Substitutions in a minibinder against a bacterial HTH tetR-type domain-containing protein

Target, a bacterial HTH tetR-type domain-containing protein (possibly a single domain of it): MTEARRRDANATKAALLRAAGELFTERGFDRATVRDIADLAGVNQSLLFRYFGSKEELFHAVLAIQTRELVAESPAEKVLARTLARMLDEKRDPSSQSSWYAALRSSGHDSAADAIRKQLGEDYIRALISLTDAEDADLRADLVLAWVLGLGMLRSVVGKKPLVDADPQRVAKHVLSAAATLLERLDTDPAS

Starting minibinder: GLTDDEREDLEALLYQFGNLMKEIVKLYIANGLSPENLARMEAKADEAMEAYEQAQAIIEKADQ

Modelled complex:
């Protein structure tokens, strides 16, 4: 592949990822069509399938980039709080929150732990592990992630009334306070 | 803060809570949102919230 063709391919992939990120956020997974994503990116729809294989794989690539950026931009102590802020943001379209959890179902994994690790990536997990000196740090990070994802699912997908009616910042504060028991260096302030 | 016994009790409850949350996520991944599966997820969520409330009570005592 020539240098000029490699640059063109990378620019096309970046345009598709930006367009997909915008439409998945605005409309959710189901309503963001491949055609609309390609049109917004200014490229032929066939290039989307060529570079990413499917809408599902494009969605996973968008999530992976967003997670990598969160980890890169955040001190380890703030990674969980910022994750909760994104998950509990009431200004987001409700179908977008449901679509985020649909990605877990589309992962093809037999276990919740594998699906969670695949979605978040190893750098995220290492950031949480770094927040404790405990010998079972890997297990503690895994359990805290299970809490966060499970509570978000109960609120957004199942619709459990105490969680739906609660102020998102109060929910985040409770989760961070409990998680700090297992990850002692965790920042418990949801506003930062 | 917490005595060694209180910390062990708190960690056991948080481990239980985490495992129940994993089971809820597993039910969703396997079966989606049928009315039958939602009922199973909700029953499991009630167990999880009970463990969480007990854990929170220990944490709140430690803040005093």
């Amino acid at each position: 592949m020539t240098e000029a063709r490699r640059r063109d391919a990378n620019a096309t992939k970046a345009a598709l990822l930006r367009a997909a990120g915008e439409l998945f956020t605005e409309r959710g997974f189901d309503r963001a069509t491949v055609r609309d994503i390609a049109d917004l990116a200014g490229v032929n729809q066939s290039l989307l399938f060529r570079y990413f294989g499917s809408k599902e794989e494009l969605f996973h690539a968008v999530l992976a980039i967003q997670t990598r950026e969160l980890v890169a931009e955040s001190p380890a102590e703030k990674v969980l709080a910022r994750t909760l802020a994104r998950m509990l943001d009431e200004k987001r379209d409700p179908s977008s929150q449901s679509s985020w959890y649909a990605a877990l179902r589309s992962s093809g994994h037999d276990s919740a732990a594998d699906a969670i690790r695949k979605q978040l990536g190893e750098d995220y997990i290492r950031a949480l592990i770094s927040l404790t000196d405990a010998e079972d740090a890997d297990l503690r990070a895994d359990l805290v992630l299970a809490w966060v994802l499970g509570l978000g699912m109960l609120r957004s997908v199942v619709g459990k009334k105490p969680l739906v009616d609660a102020d998102p910042q109060r929910v985040a504060k409770h989760v961070l306070s409990a998680a700090a028991t297992l990850l002692e260096r965790l920042d418990t302030d949801p506003a930062s | 803060g917490l005595t060694d016994d209180e910390r062990e009790d708190l960690e056991a409850l948080l481990y239980q809570f985490g495992n129940l949350m994993k089971e809820i996520v597993k039910l969703y991944i396997a079966n989606g949102l049928s009315p039958e599966n939602l009922a199973r997820m909700e029953a499991k969520a009630d167990e999880a919230m009970e463990a969480y409330e007990q854990a929170q009570a220990i944490i709140e005592k430690a803040d005093q």

All structures and binding effects below were computed and would need to be confirmed by experiment.

(1) I59E, in binder helix 2, ranked better than the starting design. I59 had packed against target A178, whereas the glutamate formed a hydrogen bond with target T181. That polar partner may have outweighed the loss of packing here and elsewhere, including binder V25 against target M153. This variant became the template, the running best on which further substitutions were made.

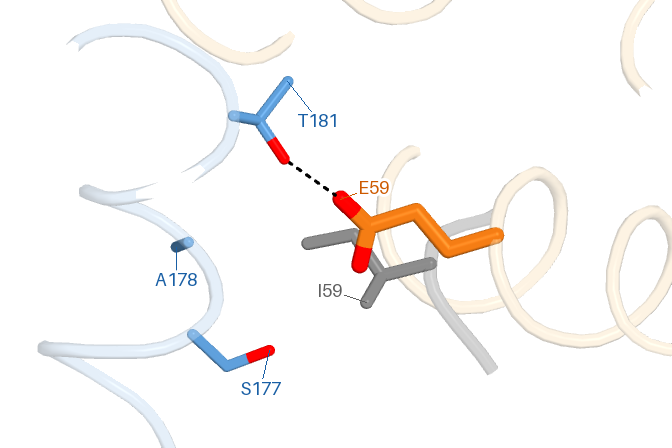
I59E beside target S177, A178 and T181, with the old side chain gray, the new one orange and target residues blue. Only one of the repeated predictions is pictured each time, with dashes for its possible hydrogen bonds; only those that persist from model to model count as bonds in the text.

(2) K22Q, in helix 1, came out ahead in the prediction and was carried forward. The lysine had packed on target A146, and the glutamine touched both A146 and A112, suggesting that a neutral side chain suited these small nonpolar neighbors. Binder Y28 also gained a hydrogen bond to the backbone of target A102, while binder M21 lost contact with target L154.

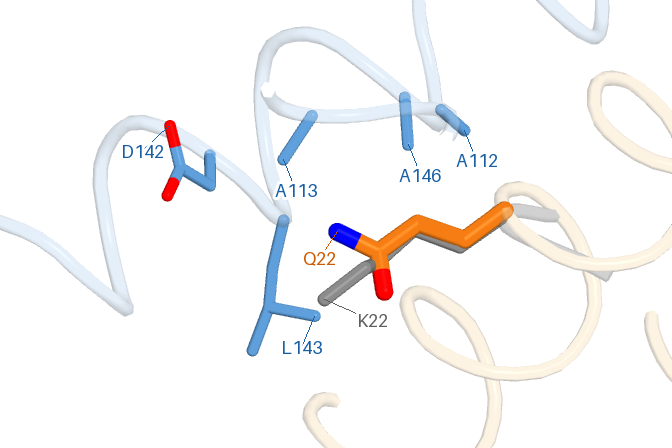
K22Q with target A112, A113, D142, L143 and A146.

(3) L14K/G18D underperformed severely in silico and was discarded. In helix 1, L14 had packed on target W147, T181 and L182, and G18 had lain close to target L143, A146 and W147. The variant could not be placed reliably on the target. Two charges facing a largely hydrophobic surface were a plausible cause, although their effects were not separated.

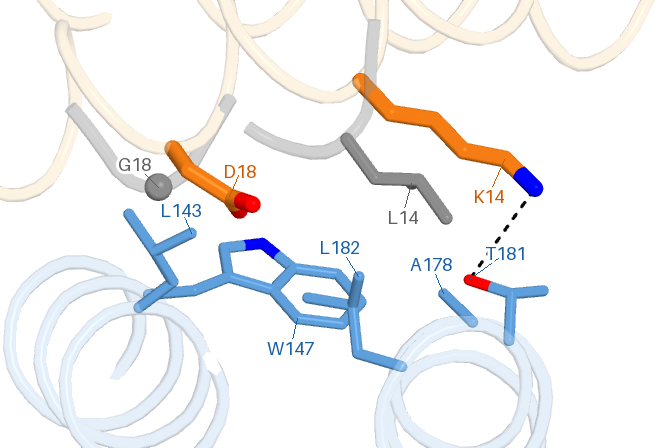
L14K/G18D with target L143, W147, A178, T181 and L182.

(4) Y28F/N31D, near the end of helix 1, outperformed the template in silico and replaced it. F28 kept the tyrosine's packing on target Y101, R105 and M153 and its backbone hydrogen bond to R105, but lost the bond to target A102. Binder residue 31 only grazed R105 before and after. The hydroxyl thus appeared dispensable, and the aspartate may have complemented the arginine's charge, but neither substitution could be credited alone.

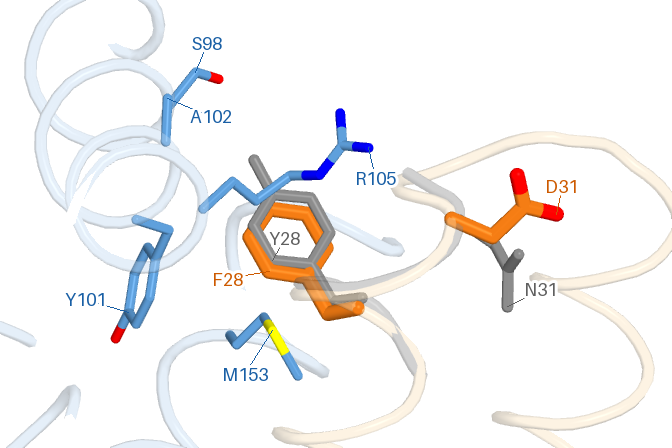
Y28F/N31D with target S98, Y101, A102, R105 and M153.

(5) L10F/G32H ranked far worse and was not kept. In helix 1, F10 packed on target T181 as the leucine had. In the loop, H32 packed on target R105, which the glycine had scarcely reached. Binder V25 and F28 gained packing, while E11, M21 and L33 lost some. These shifts did not account for so large a drop; one possibility is that the loop needed the conformational freedom of glycine.

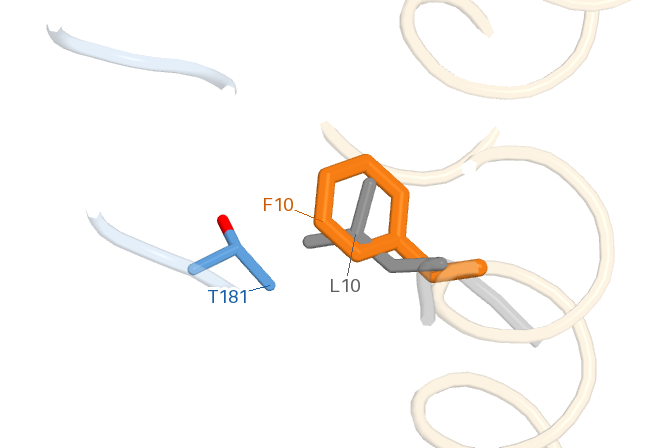
L10F with target T181.

(6) R7E/L10Q, early in helix 1, was less likely to bind by the model, so the template stood. E7 lost the arginine's marginal contact with target T181, and Q10 only brushed that threonine, where the leucine had packed. Binder E11 also lost its packing on target L182. The pair may have loosened this end of the helix.

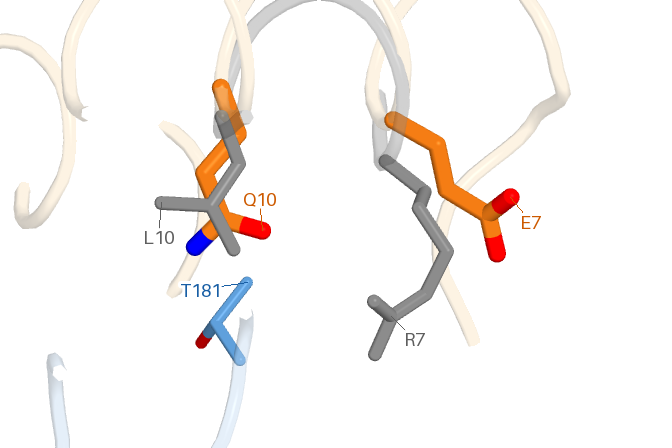
R7E/L10Q with target T181.

(7) Q22S/F28Y came out behind in the prediction and was dropped. The short serine hardly reached target A112 and A146, both of which the glutamine had packed against. Y28 made the same contacts as the phenylalanine, without recovering the hydrogen bond to target A102. Lost packing at position 22, a hydroxyl without a target partner, or both could have been responsible.

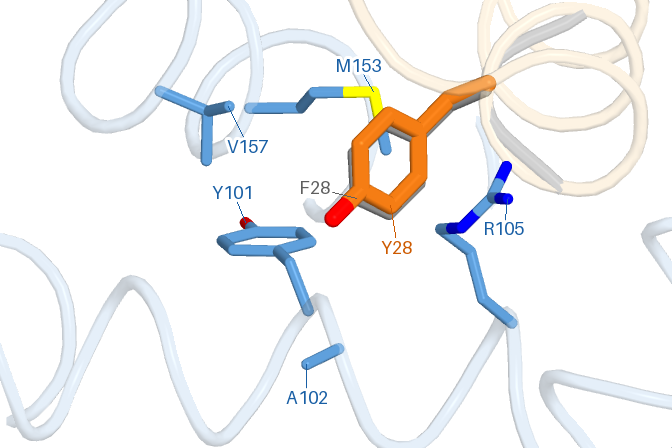
F28Y with target Y101, A102, R105, M153 and V157.

(8) I24L/L38I ranked better and became the new template. In helix 1, L24 packed on target L154 as the isoleucine had. In helix 2, I38 drew back from target V158, and binder E42 gained contact with that valine. Both swaps changed branching while preserving size and hydrophobicity, so a subtle improvement in fit was plausible, though the contacts did not identify its source.

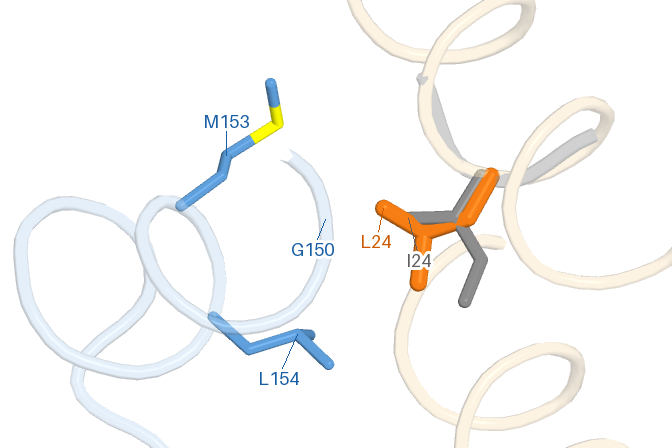
I24L with target G150, M153 and L154.

(9) Y52F, in helix 2, ranked about level with the template and was not adopted. The tyrosine's hydrogen bond to target H174 gave way to packing on H174 and A178, and binder Q56 formed its own hydrogen bond to the histidine. These exchanges apparently balanced out.

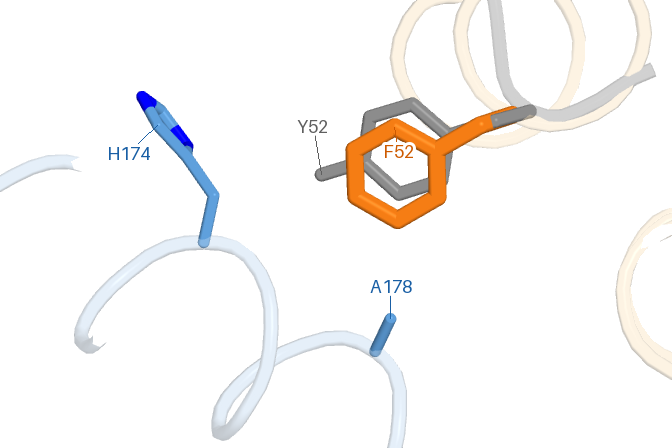
Y52F with target H174 and A178.

(10) R7A/L14M underperformed in silico and was set aside. A7, like the arginine, made only glancing contact with target T181. M14 retained packing on target W147, A178 and L182 but not on T181, and binder E59 lost its hydrogen bond to that threonine. Despite new packing by binder E11, Q22 and F28, the flexible methionine may have fitted less well than leucine, though R7A could also have contributed.

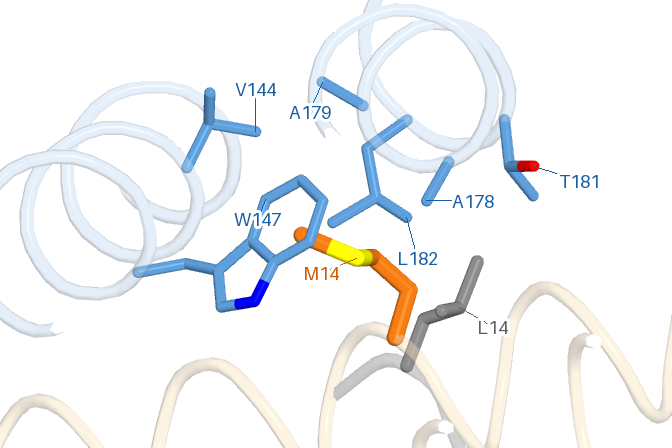
L14M with target V144, W147, A178, A179, T181 and L182.

(11) N19L/Y52F came out even in the prediction, leaving the template in place. In helix 1, L19 packed on target L143, which the asparagine had only skimmed. F52 again traded the hydrogen bond to target H174 for packing on H174 and A178. The extra hydrophobic contact brought no evident benefit.

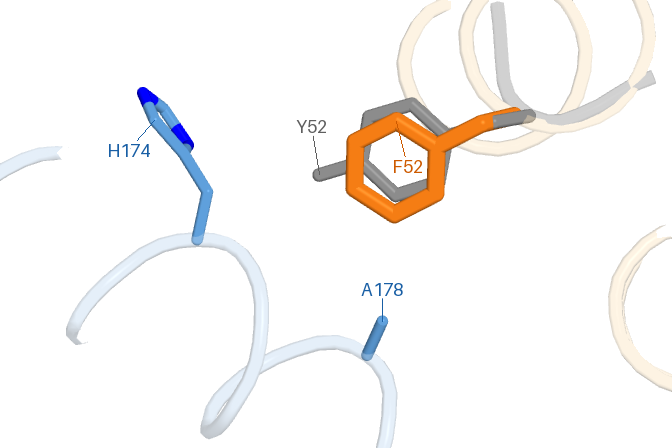
Y52F with target H174 and A178.

(12) F28S was far less likely to bind by the model and was rejected. The serine touched only target M153, losing the ring's packing on Y101 and R105 and the backbone hydrogen bond to R105. Binder I29 lost its own backbone bond to R105, and binder Q22 its contact with target A112. This single substitution suggested that the ring both covered the patch and held the helix end in position for backbone hydrogen bonding.

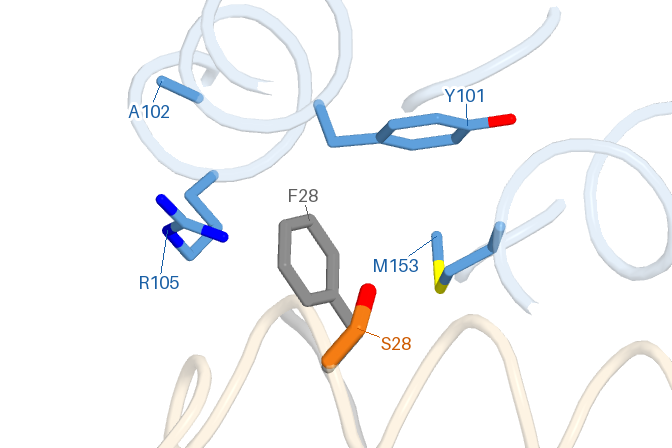
F28S with target Y101, A102, R105 and M153.

(13) L33N/Y52F ranked much the same as the template and was not retained. In the loop, N33 gave up most of the leucine's contact with target V157, while F52 packed on target H174 and A178 as before. Binder F28 gained contact with target V157 and A102, and binder V25 with target M153, which may have compensated.

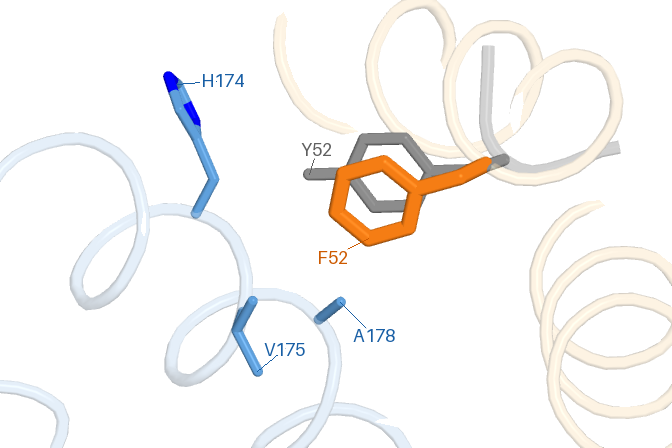
Y52F with target H174, V175 and A178.

(14) R7T/Y52F performed on a par with the template in silico and did not displace it. T7 made no lasting target contact, but the arginine had barely reached target T181 anyway. The changes around F52 repeated those of variant 9, including the bond from binder Q56 to target H174. Position 7 therefore seemed to contribute little directly.

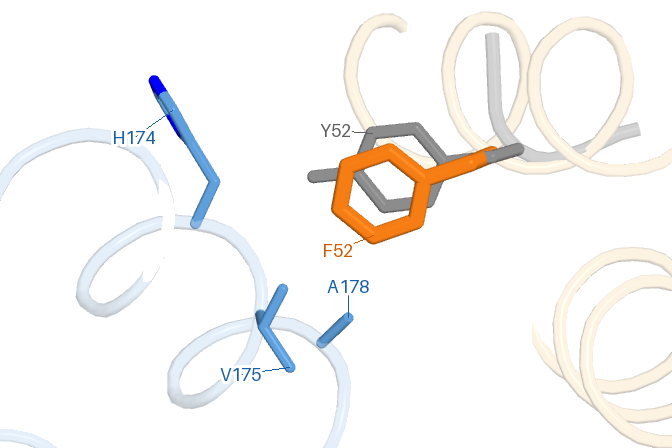
Y52F with target H174, V175 and A178.

(15) N19L alone was about as likely to bind as the template by the model and was not kept. The leucine again turned a glancing contact with target L143 into packing. Binder Y15 already packed on L143, which may explain why covering it further added little.

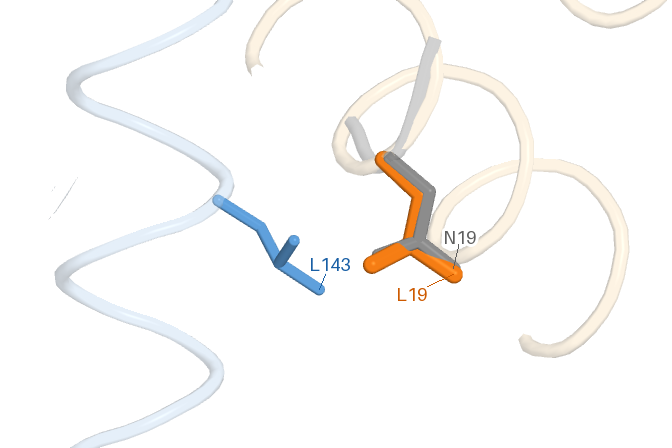
N19L with target L143.

(16) F17Y, in helix 1, left the ranking essentially unchanged, and the template remained. Both rings packed on target W147. The added hydroxyl found no hydrogen-bond partner on the target and appeared simply to be tolerated.

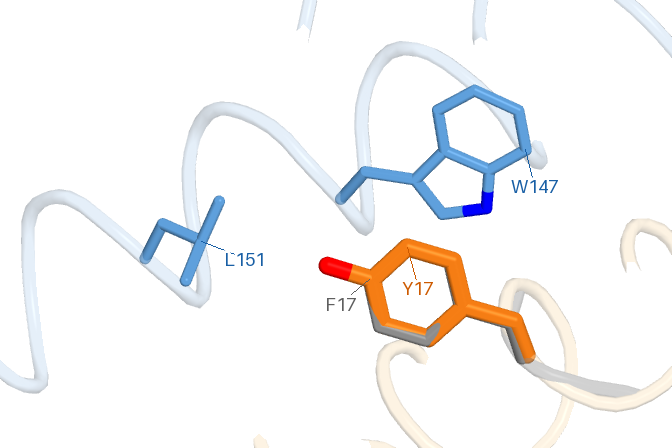
F17Y with target W147 and L151.

(17) I29V/L33H came out far behind in the prediction and was discarded. V29, at the end of helix 1, preserved packing on target L104 and the backbone hydrogen bond to target R105, and H33 still packed on target V157. Elsewhere, binder M21 lost contact with target L151 and binder Q22 with target A112, while binder R7, L24 and V25 gained contacts. The size of the drop was not explained by these changes. Since asparagine had been tolerated at position 33, polarity there was unlikely to be the sole cause; histidine's bulk or the shorter valine may have mattered.

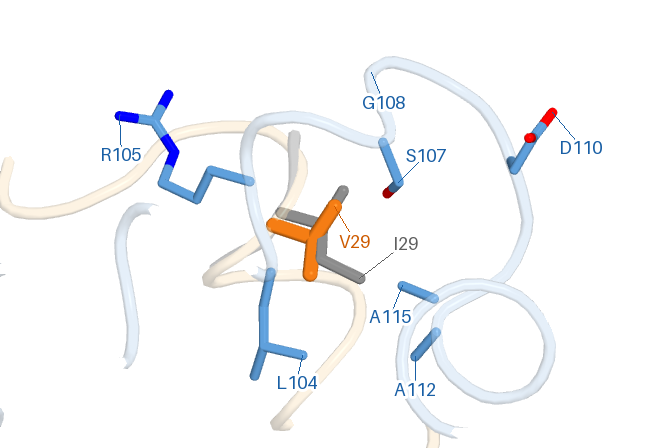
I29V with target L104, R105, S107, G108, D110, A112 and A115.

The best design overall was variant 8, carrying K22Q/I24L/Y28F/N31D/L38I/I59E. It ranked far better than the starting design, and its interface was predicted with confidence.

Final minibinder: GLTDDEREDLEALLYQFGNLMQELVKLFIADGLSPENIARMEAKADEAMEAYEQAQAIEEKADQ

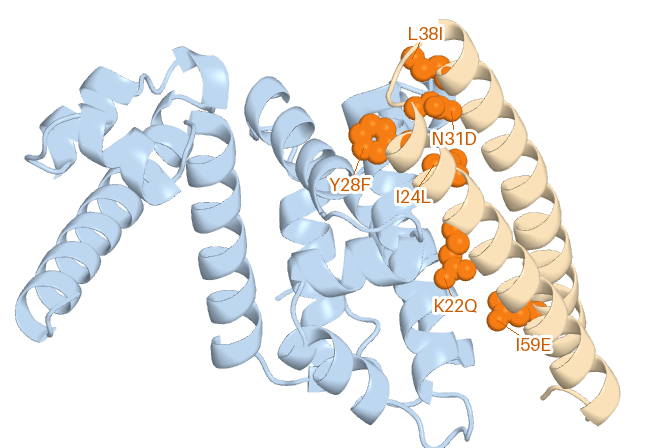
The final complex, with the target pale blue, the binder pale orange and side chains that differ from the start as orange spheres.

The predictions favored a helix presenting nonpolar side chains to the target's hydrophobic face. Binder L14, F17 and M21 gathered around target W147, with L10 on target T181 and L24 on target L154. The clearest preference was for an aromatic ring at binder position 28, against target Y101, R105 and M153, with the backbones of F28 and I29 bonded to R105. Glutamine was favored at position 22, between target A112 and A146, and glutamate at position 59, beside target T181. Other modelled polar contacts, not tested by substitution, linked binder E11 to target R140, Y15 to target D136 and R140, and D46 to target K160.

Either phenylalanine or tyrosine served at binder positions 17 and 52, and leucine at 19 added nothing evident. The predictions argued most directly against a small polar residue at 28. They also disfavored, on evidence from paired substitutions only, charges at 14 and 18, replacement of L10 or L14, serine at 22, valine at 29, and histidine at loop positions 32 or 33.